# Shaping a minibinder against a WYL domain-containing protein

A tryptophan projects from a helix of the target, a WYL domain-containing protein from Actinomycetes, and two helices of a 93-residue minibinder lie against it. Every structure and outcome below comes from prediction, with no affinity ever measured.

Target sequence: MSCVEPTGDPVHRPEGFDLAESWREIADEVDRRRTPLEIQAICVPHGIGLLRMGLGDRLEVGGSTADGRIEVVIRGYNEHTLAGELAGLIEWLEVTGPPGVRDHLASIGNALVERYG

Starting binder: SNHERRARMRELQQFMRELQAMRPDMDDKAAWLALMIADNEAYLASGRASGGEAARVRQNLRENRHLLRIARQLMANNQDLMRRVQAEMDALQ

The two are predicted to dock like this:
């Protein structure tokens, strides 16, 4: 008898493969762009857990300094967004370089005093 | 035949699972791009970016807008394929 078809042509598996391959290209590009910024900081030892909680794999823990604090490397998208993420952590964390994130943290501090002071 | 219908149904069910499995990554990356675009637009509008910083942010913004446009097209294609797979599965019952 007549062939029963859905309201459209039958779906072919190569359409799914082409979609997945195209998506992989986009996903890889996003991953490359997600955290190009790297900054150095020092963190009190008991703050490492809090940093890991907020930063996840963007936190790389290094060695101790002479005063007992811990050297860390933190990755982020850009100076502006990373400074915003770190502003709440300043009790445990001191950014040591490069200066761009420190400058943004200072700017955030000034803005907070202006708004709430 | 009944055998042919059952084989096609299993194929469609597997295809649906594969399409659905793409969604978490798609949603995550599109959301990240949209958030960074919005944040960078606001930052540029504030006038607080230095000249070199502003140039880098504008370049990233153009590239992220391009990526988001493509990502949204692919997400729409993913949904369209899921709708078509579901419709064919419905017709086979």
């Amino acid at each position: 008898m007549s062939c029963v078809e859905p309201t459209g042509d039958p779906v072919h598996r190569p359409e799914g493969f082409d979609l997945a391959e195209s998506w992989r290209e986009i996903a890889d590009e996003v991953d490359r762009r997600r955290t190009p910024l790297e900054i150095q900081a020092i963190c009190v030892p008991h703050g490492i857990g809090l940093l890991r909680m907020g930063l996840g794999d963007r936190l790389e823990v290094g060695g101790s300094t002479a005063d007992g604090r811990i050297e860390v490397v933190i990755r982020g998208y850009n100076e502006h967004t990373l400074a915003g993420e770190l502003a709440g952590l300043i009790e445990w964390l001191e950014v040591t370089g490069p200066p761009g994130v420190r400058d943004h943290l200072a700017s955030i501090g000034n803005a907070l005093v202006e708004r709430y002071g | 035949s009944n055998h042919e219908r059952r084989a096609r149904m299993r194929e469609l069910q597997q295809f649906m699972r594969e399409l659905q499995a793409m969604r978490p990554d798609m949603d995550d990356k599109a959301a990240w791009l949209a958030l960074m675009i919005a944040d960078n637009e606001a930052y540029l509008a504030s006038g607080r970016a230095s000249g070199g910083e502003a140039a880098r942010v504008r370049q990233n913004l153009r590239e992220n807008r391009h990526l988001l446009r493509i990502a949204r097209q692919l997400m729409a294609n993913n949904q369209d394929l899921m709708r078509r797979v579901q419709a064919e599965m419905d017709a086979l019952q």

Each variant is made from the template, the best design so far, and compared with it. Substitutions are always in the binder.

## Variant 1

Gln14 grazes target Arg13, and Glu88 has no lasting partner. What follows from arginine in place of Gln14 and glutamine in place of Glu88?

Result: Predicted binding is essentially unchanged, and the template stays. Gln88 rests against target Pro10 and Val11 and hydrogen-bonds to the Val11 backbone. Repulsion between Arg14 and target Arg13, which also loses contact with binder Phe15, may cancel that gain.

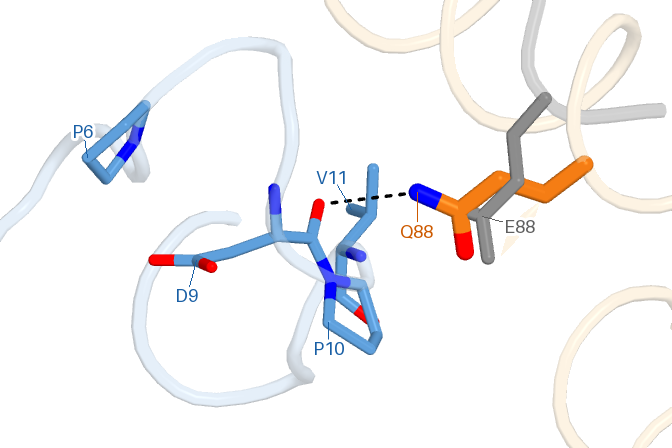
Glutamine in place of Glu88 near target Pro10 and Val11, with the old side chain gray, the new one orange and target residues blue. Each close-up shows one of several predicted models, with close polar atoms joined by dashes; the text counts only contacts that most of the models share.

## Variant 2

Met22 lies against target Leu19, Ala20 and Trp23, while Arg48, in a loop, brushes target Ser107. How does the binder fare with phenylalanine in place of Met22 and tyrosine in place of Arg48?

Result: Predicted affinity stays about level, so neither is kept. Phe22 meets the same three residues, suggesting that the ring adds little, and Tyr48 finds no steady partner. Hydrogen bonds to target His80 and Tyr77 lapse elsewhere.

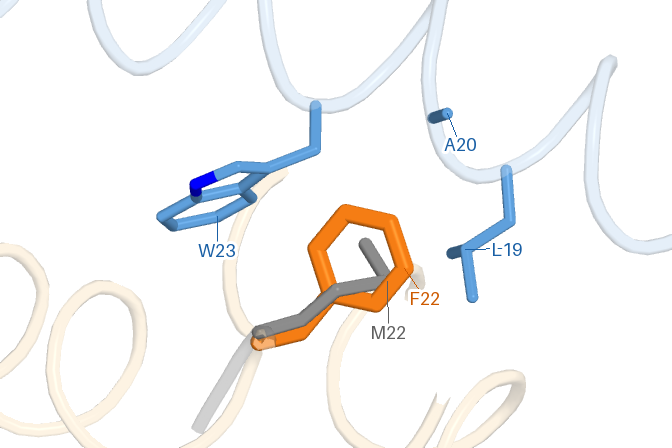
Phenylalanine in place of Met22 beside target Leu19, Ala20 and Trp23, with the old binder overlaid on the new pose.

## Variant 3

Leu74, on the second helix, nestles among target Leu19, Ser22 and Trp23; Glu88 lacks a stable contact. What happens with serine in place of Leu74 and glutamine in place of Glu88?

Result: The modelled interaction is about as strong, and the template stands. Ser74 reaches only target Trp23, and this time Gln88 holds nothing. The contacts do not explain why the lost packing is tolerated.

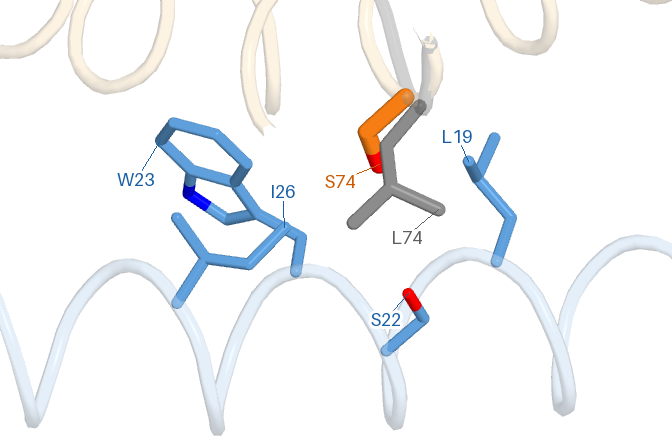
Serine in place of Leu74 near target Leu19, Ser22 and Trp23.

## Variant 4

Asp25 hydrogen-bonds to target Trp23, and Ile70 touches target Ile26. What is the effect of glutamate in place of Asp25 and leucine in place of Ile70?

Result: Predicted binding is much the same, and neither carries forward. Both conservative substitutions preserve the old contacts. Glu25 adds packing against target Trp23 and a salt bridge to target Arg24, gains perhaps offset by the cost of ordering a longer side chain.

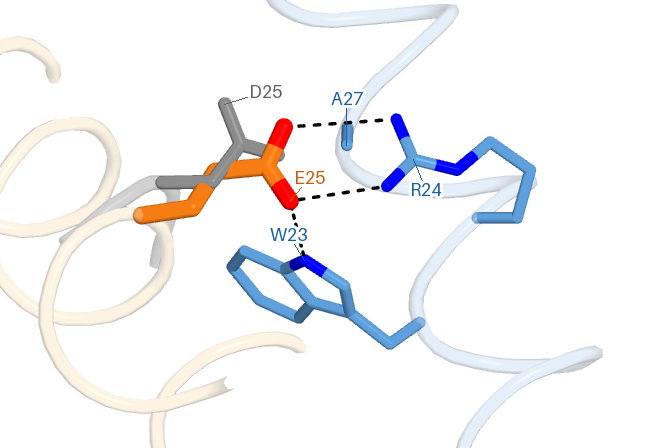
Glutamate in place of Asp25 near target Trp23, Arg24 and Ala27.

## Variant 5

Arg8 skims target Pro10 and Val11, and Asp25 has its hydrogen bond to target Trp23. What comes of phenylalanine in place of Arg8 and methionine in place of Asp25?

Result: Predicted affinity falls, so the template is retained. Met25 trades the hydrogen bond for packing, and Phe8 has no lasting contact. Binder Leu81 and Arg84 also let go of target Glu15, which may contribute, though neither substitution can be blamed alone.

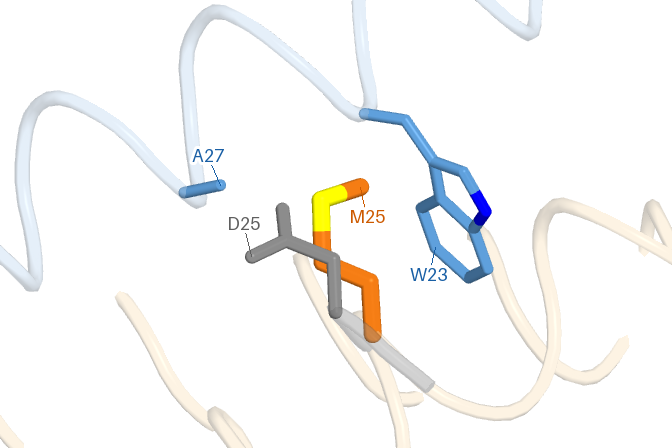
Methionine in place of Asp25 near target Trp23 and Ala27.

## Variant 6

Asn60, on the second helix, only just reaches target Tyr77. What does glutamate in place of Asn60 do?

Result: The variant is expected to be a stronger binder and becomes the template. Glu60 lies against target Tyr77 and hydrogen-bonds to both it and target Asn78. The extra length probably brings a good hydrogen-bond acceptor within range of these polar residues.

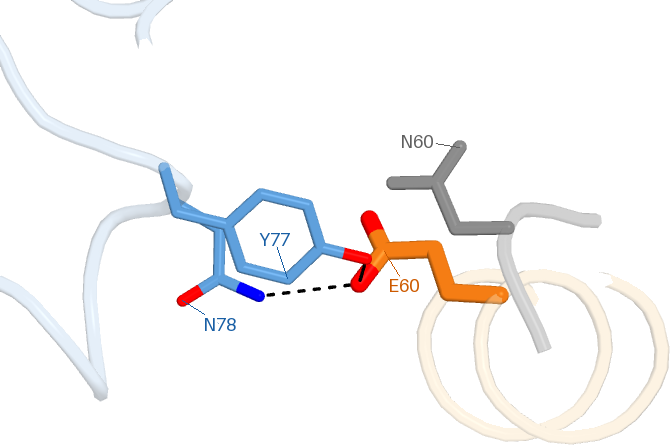
Glutamate in place of Asn60 beside target Tyr77 and Asn78.

## Variant 7

Leu81 now leans on target Glu15 and Leu19. How does glutamine in place of Leu81 compare?

Result: Predicted affinity holds steady, and leucine stays. Gln81 still touches target Glu15 and hydrogen-bonds to its backbone, while binder Asn77 takes up target Leu19. The exchange appears roughly even.

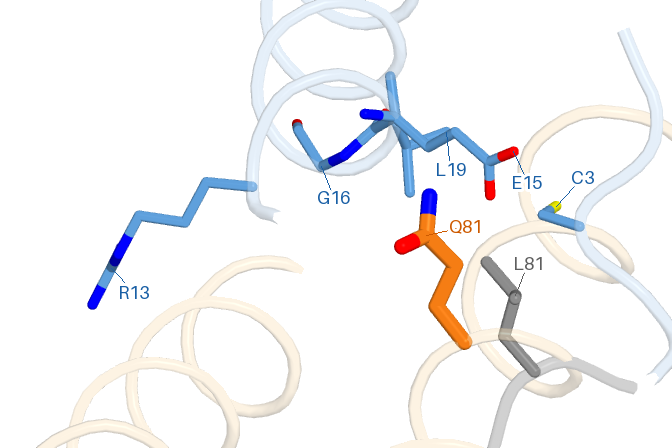
Glutamine in place of Leu81 near target Glu15, Gly16 and Leu19.

## Variant 8

Asp25 hydrogen-bonds to target Trp23, and Glu60 to target Tyr77 and Asn78. What happens with alanine in place of Asp25 and methionine in place of Glu60?

Result: The modelled interaction gets weaker, and both are dropped. Ala25 hardly reaches target Trp23, which also loses binder Ala71, and Met60 merely grazes target Tyr77. Length without polarity seems insufficient at position 60, although the two effects cannot be separated.

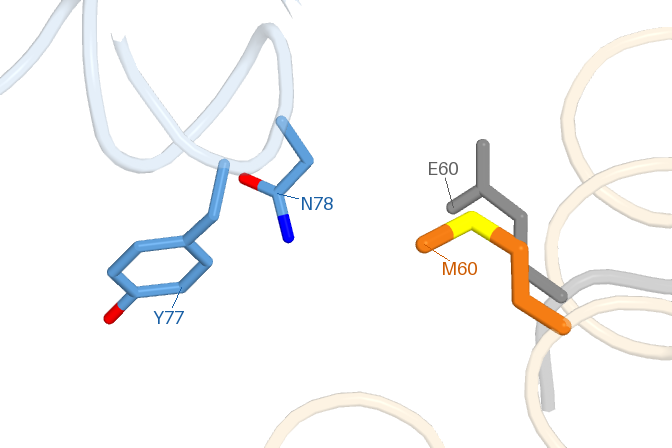
Methionine in place of Glu60 near target Tyr77 and Asn78.

## Variant 9

Asp28 forms a salt bridge with target Arg34, and Leu67 sits against target Glu29 and Arg33. What do glutamate in place of Asp28 and phenylalanine in place of Leu67 bring?

Result: Predicted binding is improved, and both enter the template. Glu28 keeps the salt bridge, Phe67 extends the old packing to target Ile26, and binder Asn64 gains a hydrogen bond to target Arg33. The broad ring may cover the target helix better, but neither substitution is tested alone.

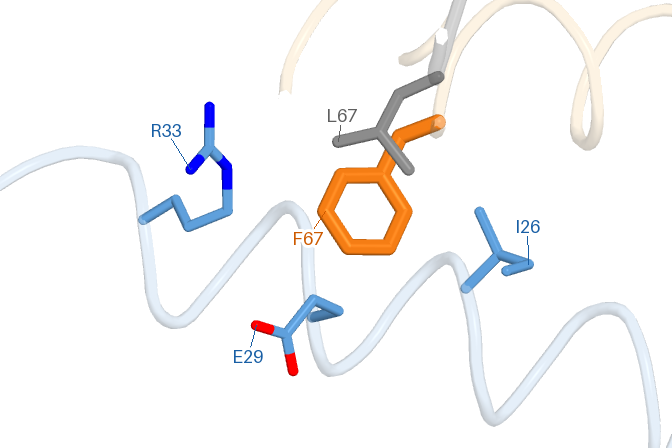
Phenylalanine in place of Leu67 beside target Ile26, Glu29 and Arg33.

## Variant 10

Met26 touches target Trp23. Lys29 runs along target Trp23, Ala27 and Val30, its charge paired with target Asp31 but close to target Arg34. What follows from isoleucine in place of Met26 and tryptophan in place of Lys29?

Result: Predicted affinity falls sharply, and the template stands. The model gives no reliable arrangement of the complex, so new contacts cannot be assigned. A bulky ring or a branched side chain may fit poorly where flexible chains lay.

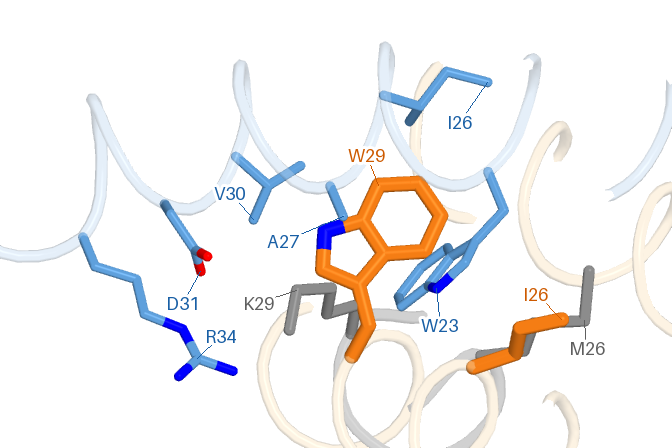
Tryptophan in place of Lys29 and isoleucine in place of Met26, with target Trp23, Ala27, Val30 and Asp31.

## Variant 11

Asp39, on the first helix, hydrogen-bonds to target His80. What is the effect of glutamine in place of Asp39?

Result: The modelled interaction gets stronger, and Gln39 is kept. It settles against target Thr81, while neighbouring binder Asn40 gains hydrogen bonds to target Asn78 and His80. The benefit may therefore be partly indirect, with the neutral side chain letting its neighbour engage.

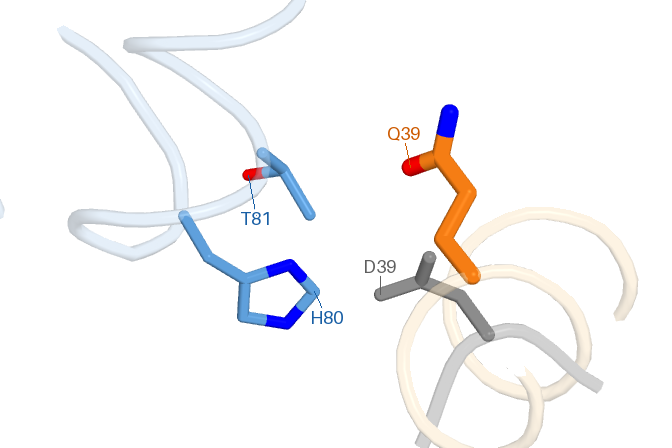
Glutamine in place of Asp39 near target His80 and Thr81.

## Variant 12

Tyr43 rests against target His80 and His104, and Glu63 forms a salt bridge with target Arg33. How does the binder fare with isoleucine in place of Tyr43 and glutamine in place of Glu63?

Result: It is expected to be a far weaker binder, so neither is adopted. Ile43 touches only target His80, and binder Asn40 loses its hydrogen bonds. Gln63 still hydrogen-bonds to target Arg33, without the charge pairing. Losing the ring, the salt bridge or both could account for the drop.

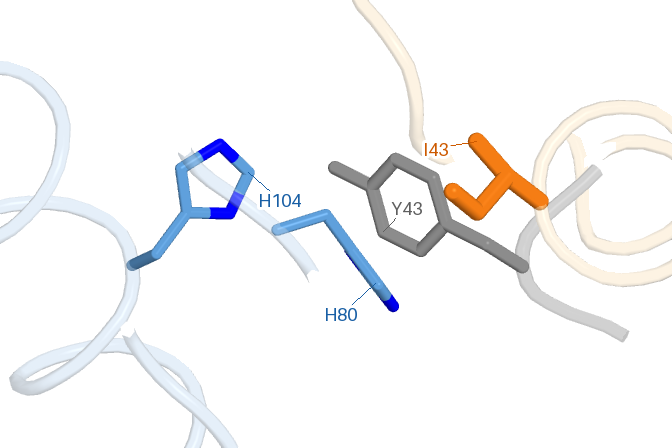
Isoleucine in place of Tyr43 near target His80 and His104.

## Variant 13

Asn40 hydrogen-bonds to target Asn78 and His80, a turn from where Tyr43 meets the two target histidines. What comes of glutamine in place of Asn40 and asparagine in place of Tyr43?

Result: Predicted binding is greatly reduced, and the template stays. Neither new residue holds a contact, and binder Gln39 and Glu53 release target Thr81 and His104, respectively. Although binder Trp32 picks up target Arg33, the histidine patch seems to come loose.

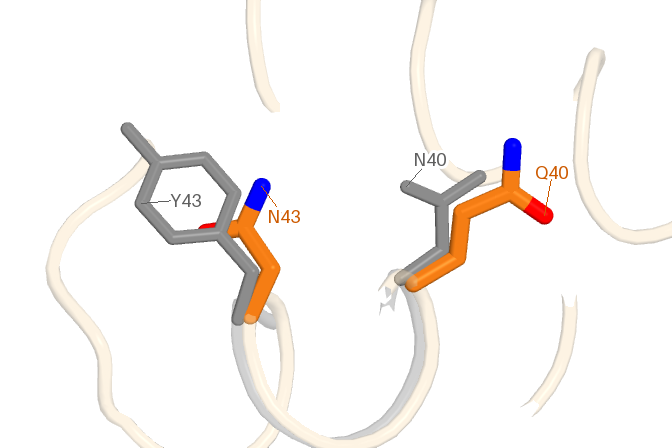
Glutamine in place of Asn40 and asparagine in place of Tyr43, with the old binder overlaid on the new pose.

## Variant 14

Lys29 still spans target Trp23, Ala27 and Val30, pairing with target Asp31 near target Arg34. Val57 brushes target His80. What happens with leucine in place of Lys29 and isoleucine in place of Val57?

Result: Predicted affinity rises, and both carry forward. Leu29 keeps the nonpolar contacts while shedding both salt bridge and repulsion, and Ile57 only skims target Asn78 and His80. Binder Phe67 gains packing against target Ile26 and Val30, while binder Asp25 loses its hydrogen bond. Leucine plausibly suits this hydrophobic stripe, though its share is not isolated.

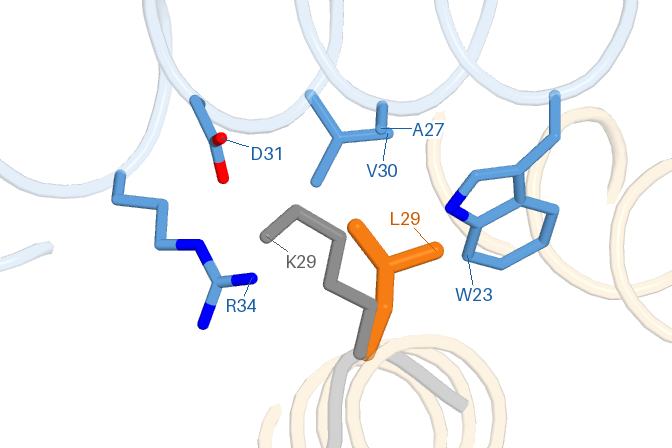
Leucine in place of Lys29 near target Trp23, Ala27, Val30, Asp31 and Arg34.

## Variant 15

Tyr43 lies against target His80 and His104 and hydrogen-bonds to the latter. What does arginine in place of Tyr43 do?

Result: The modelled interaction gets much weaker, so tyrosine remains. Arg43 retains only target His80, and binder Gln39 and Asn40 lose their contacts. Since all three replacements tried here lose His104 and the hydrogen bonds from position 40, the tyrosine ring probably braces the whole patch.

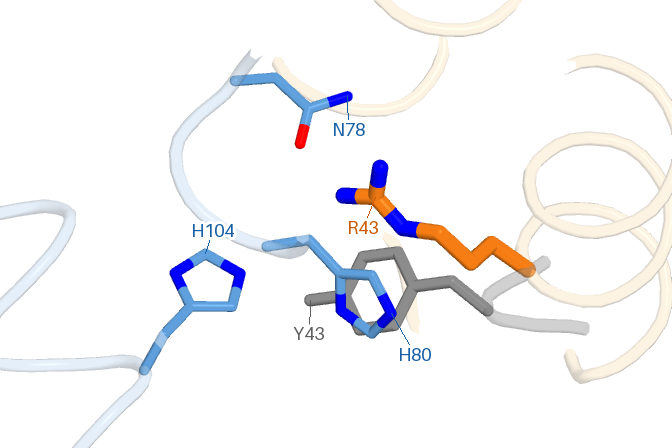
Arginine in place of Tyr43 near target Asn78, His80 and His104.

## Variant 16

Leu33 touches target Val30, and Val85 touches target Val11. How do valine in place of Leu33 and isoleucine in place of Val85 compare?

Result: Predicted binding is effectively unchanged, and the template stands. Each new residue keeps the same partner, suggesting that these hydrophobic contacts tolerate small differences in size.

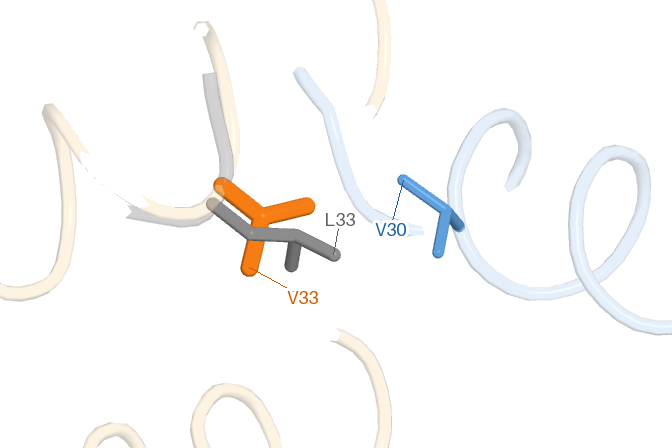
Valine in place of Leu33 beside target Val30.

## Variant 17

Arg8 now hydrogen-bonds to the backbone of target Val11. Glu53 hydrogen-bonds to target His104 but sits near the like charge of target Glu79. What follows from lysine in place of Arg8 and aspartate in place of Glu53?

Result: Predicted affinity hardly moves, and neither is kept. Lys8 has no steady partner, and Asp53 only grazes target His104. Relief from repulsion may balance the lost hydrogen bonds.

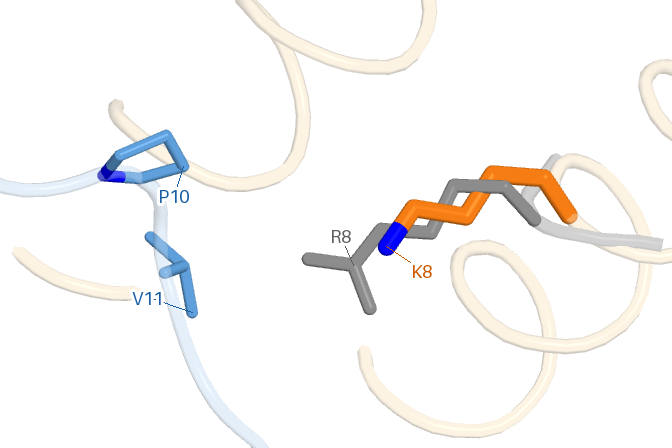
Lysine in place of Arg8 near target Pro10 and Val11.

## What this target wants

The best design is variant 14, expected to be a far stronger binder than the start. Its substitutions give it Glu28, Leu29, Gln39, Ile57, Glu60 and Phe67.

Final binder: SNHERRARMRELQQFMRELQAMRPDMDELAAWLALMIAQNEAYLASGRASGGEAARIRQELRENRHFLRIARQLMANNQDLMRRVQAEMDALQ

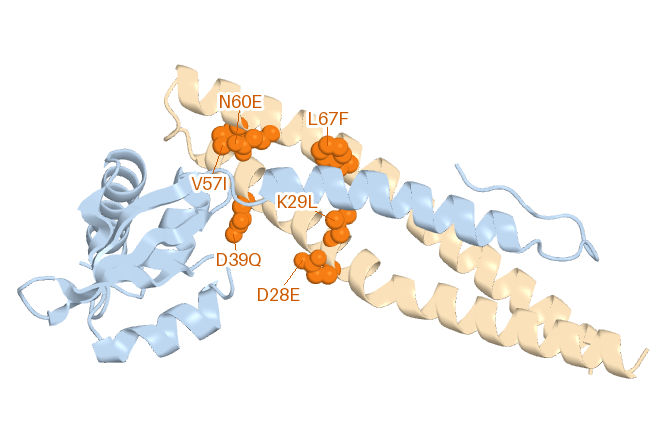
The final complex, with the target pale blue, the binder pale orange and side chains that differ from the start as orange spheres.

At the target's polar patch, the predictions favor binder Tyr43 spanning target His80 and His104, binder Gln39 against target Thr81, and binder Asn40 hydrogen-bonding to target Asn78 and His80. They also favor a long hydrogen-bond acceptor, glutamate, at binder position 60, facing target Tyr77 and Asn78.

Along the target helix bearing Trp23, Ile26 and Val30, the favored design offers hydrophobic side chains. Binder Leu29 and Phe67, each introduced alongside another substitution, join Met22, Met26 and Trp32. Acidic residues at binder positions 28 and 63 pair with target Arg34 and Arg33.

The predictions argue most clearly against replacing binder Tyr43. They also disfavor three binder pairings: tryptophan at 29 with isoleucine at 26, nonpolar residues at 25 and 60, and nonpolar residues at 8 and 25. Binder positions 22, 33, 70, 74, 81 and 85 appear to tolerate the substitutions tried, without any predicted gain.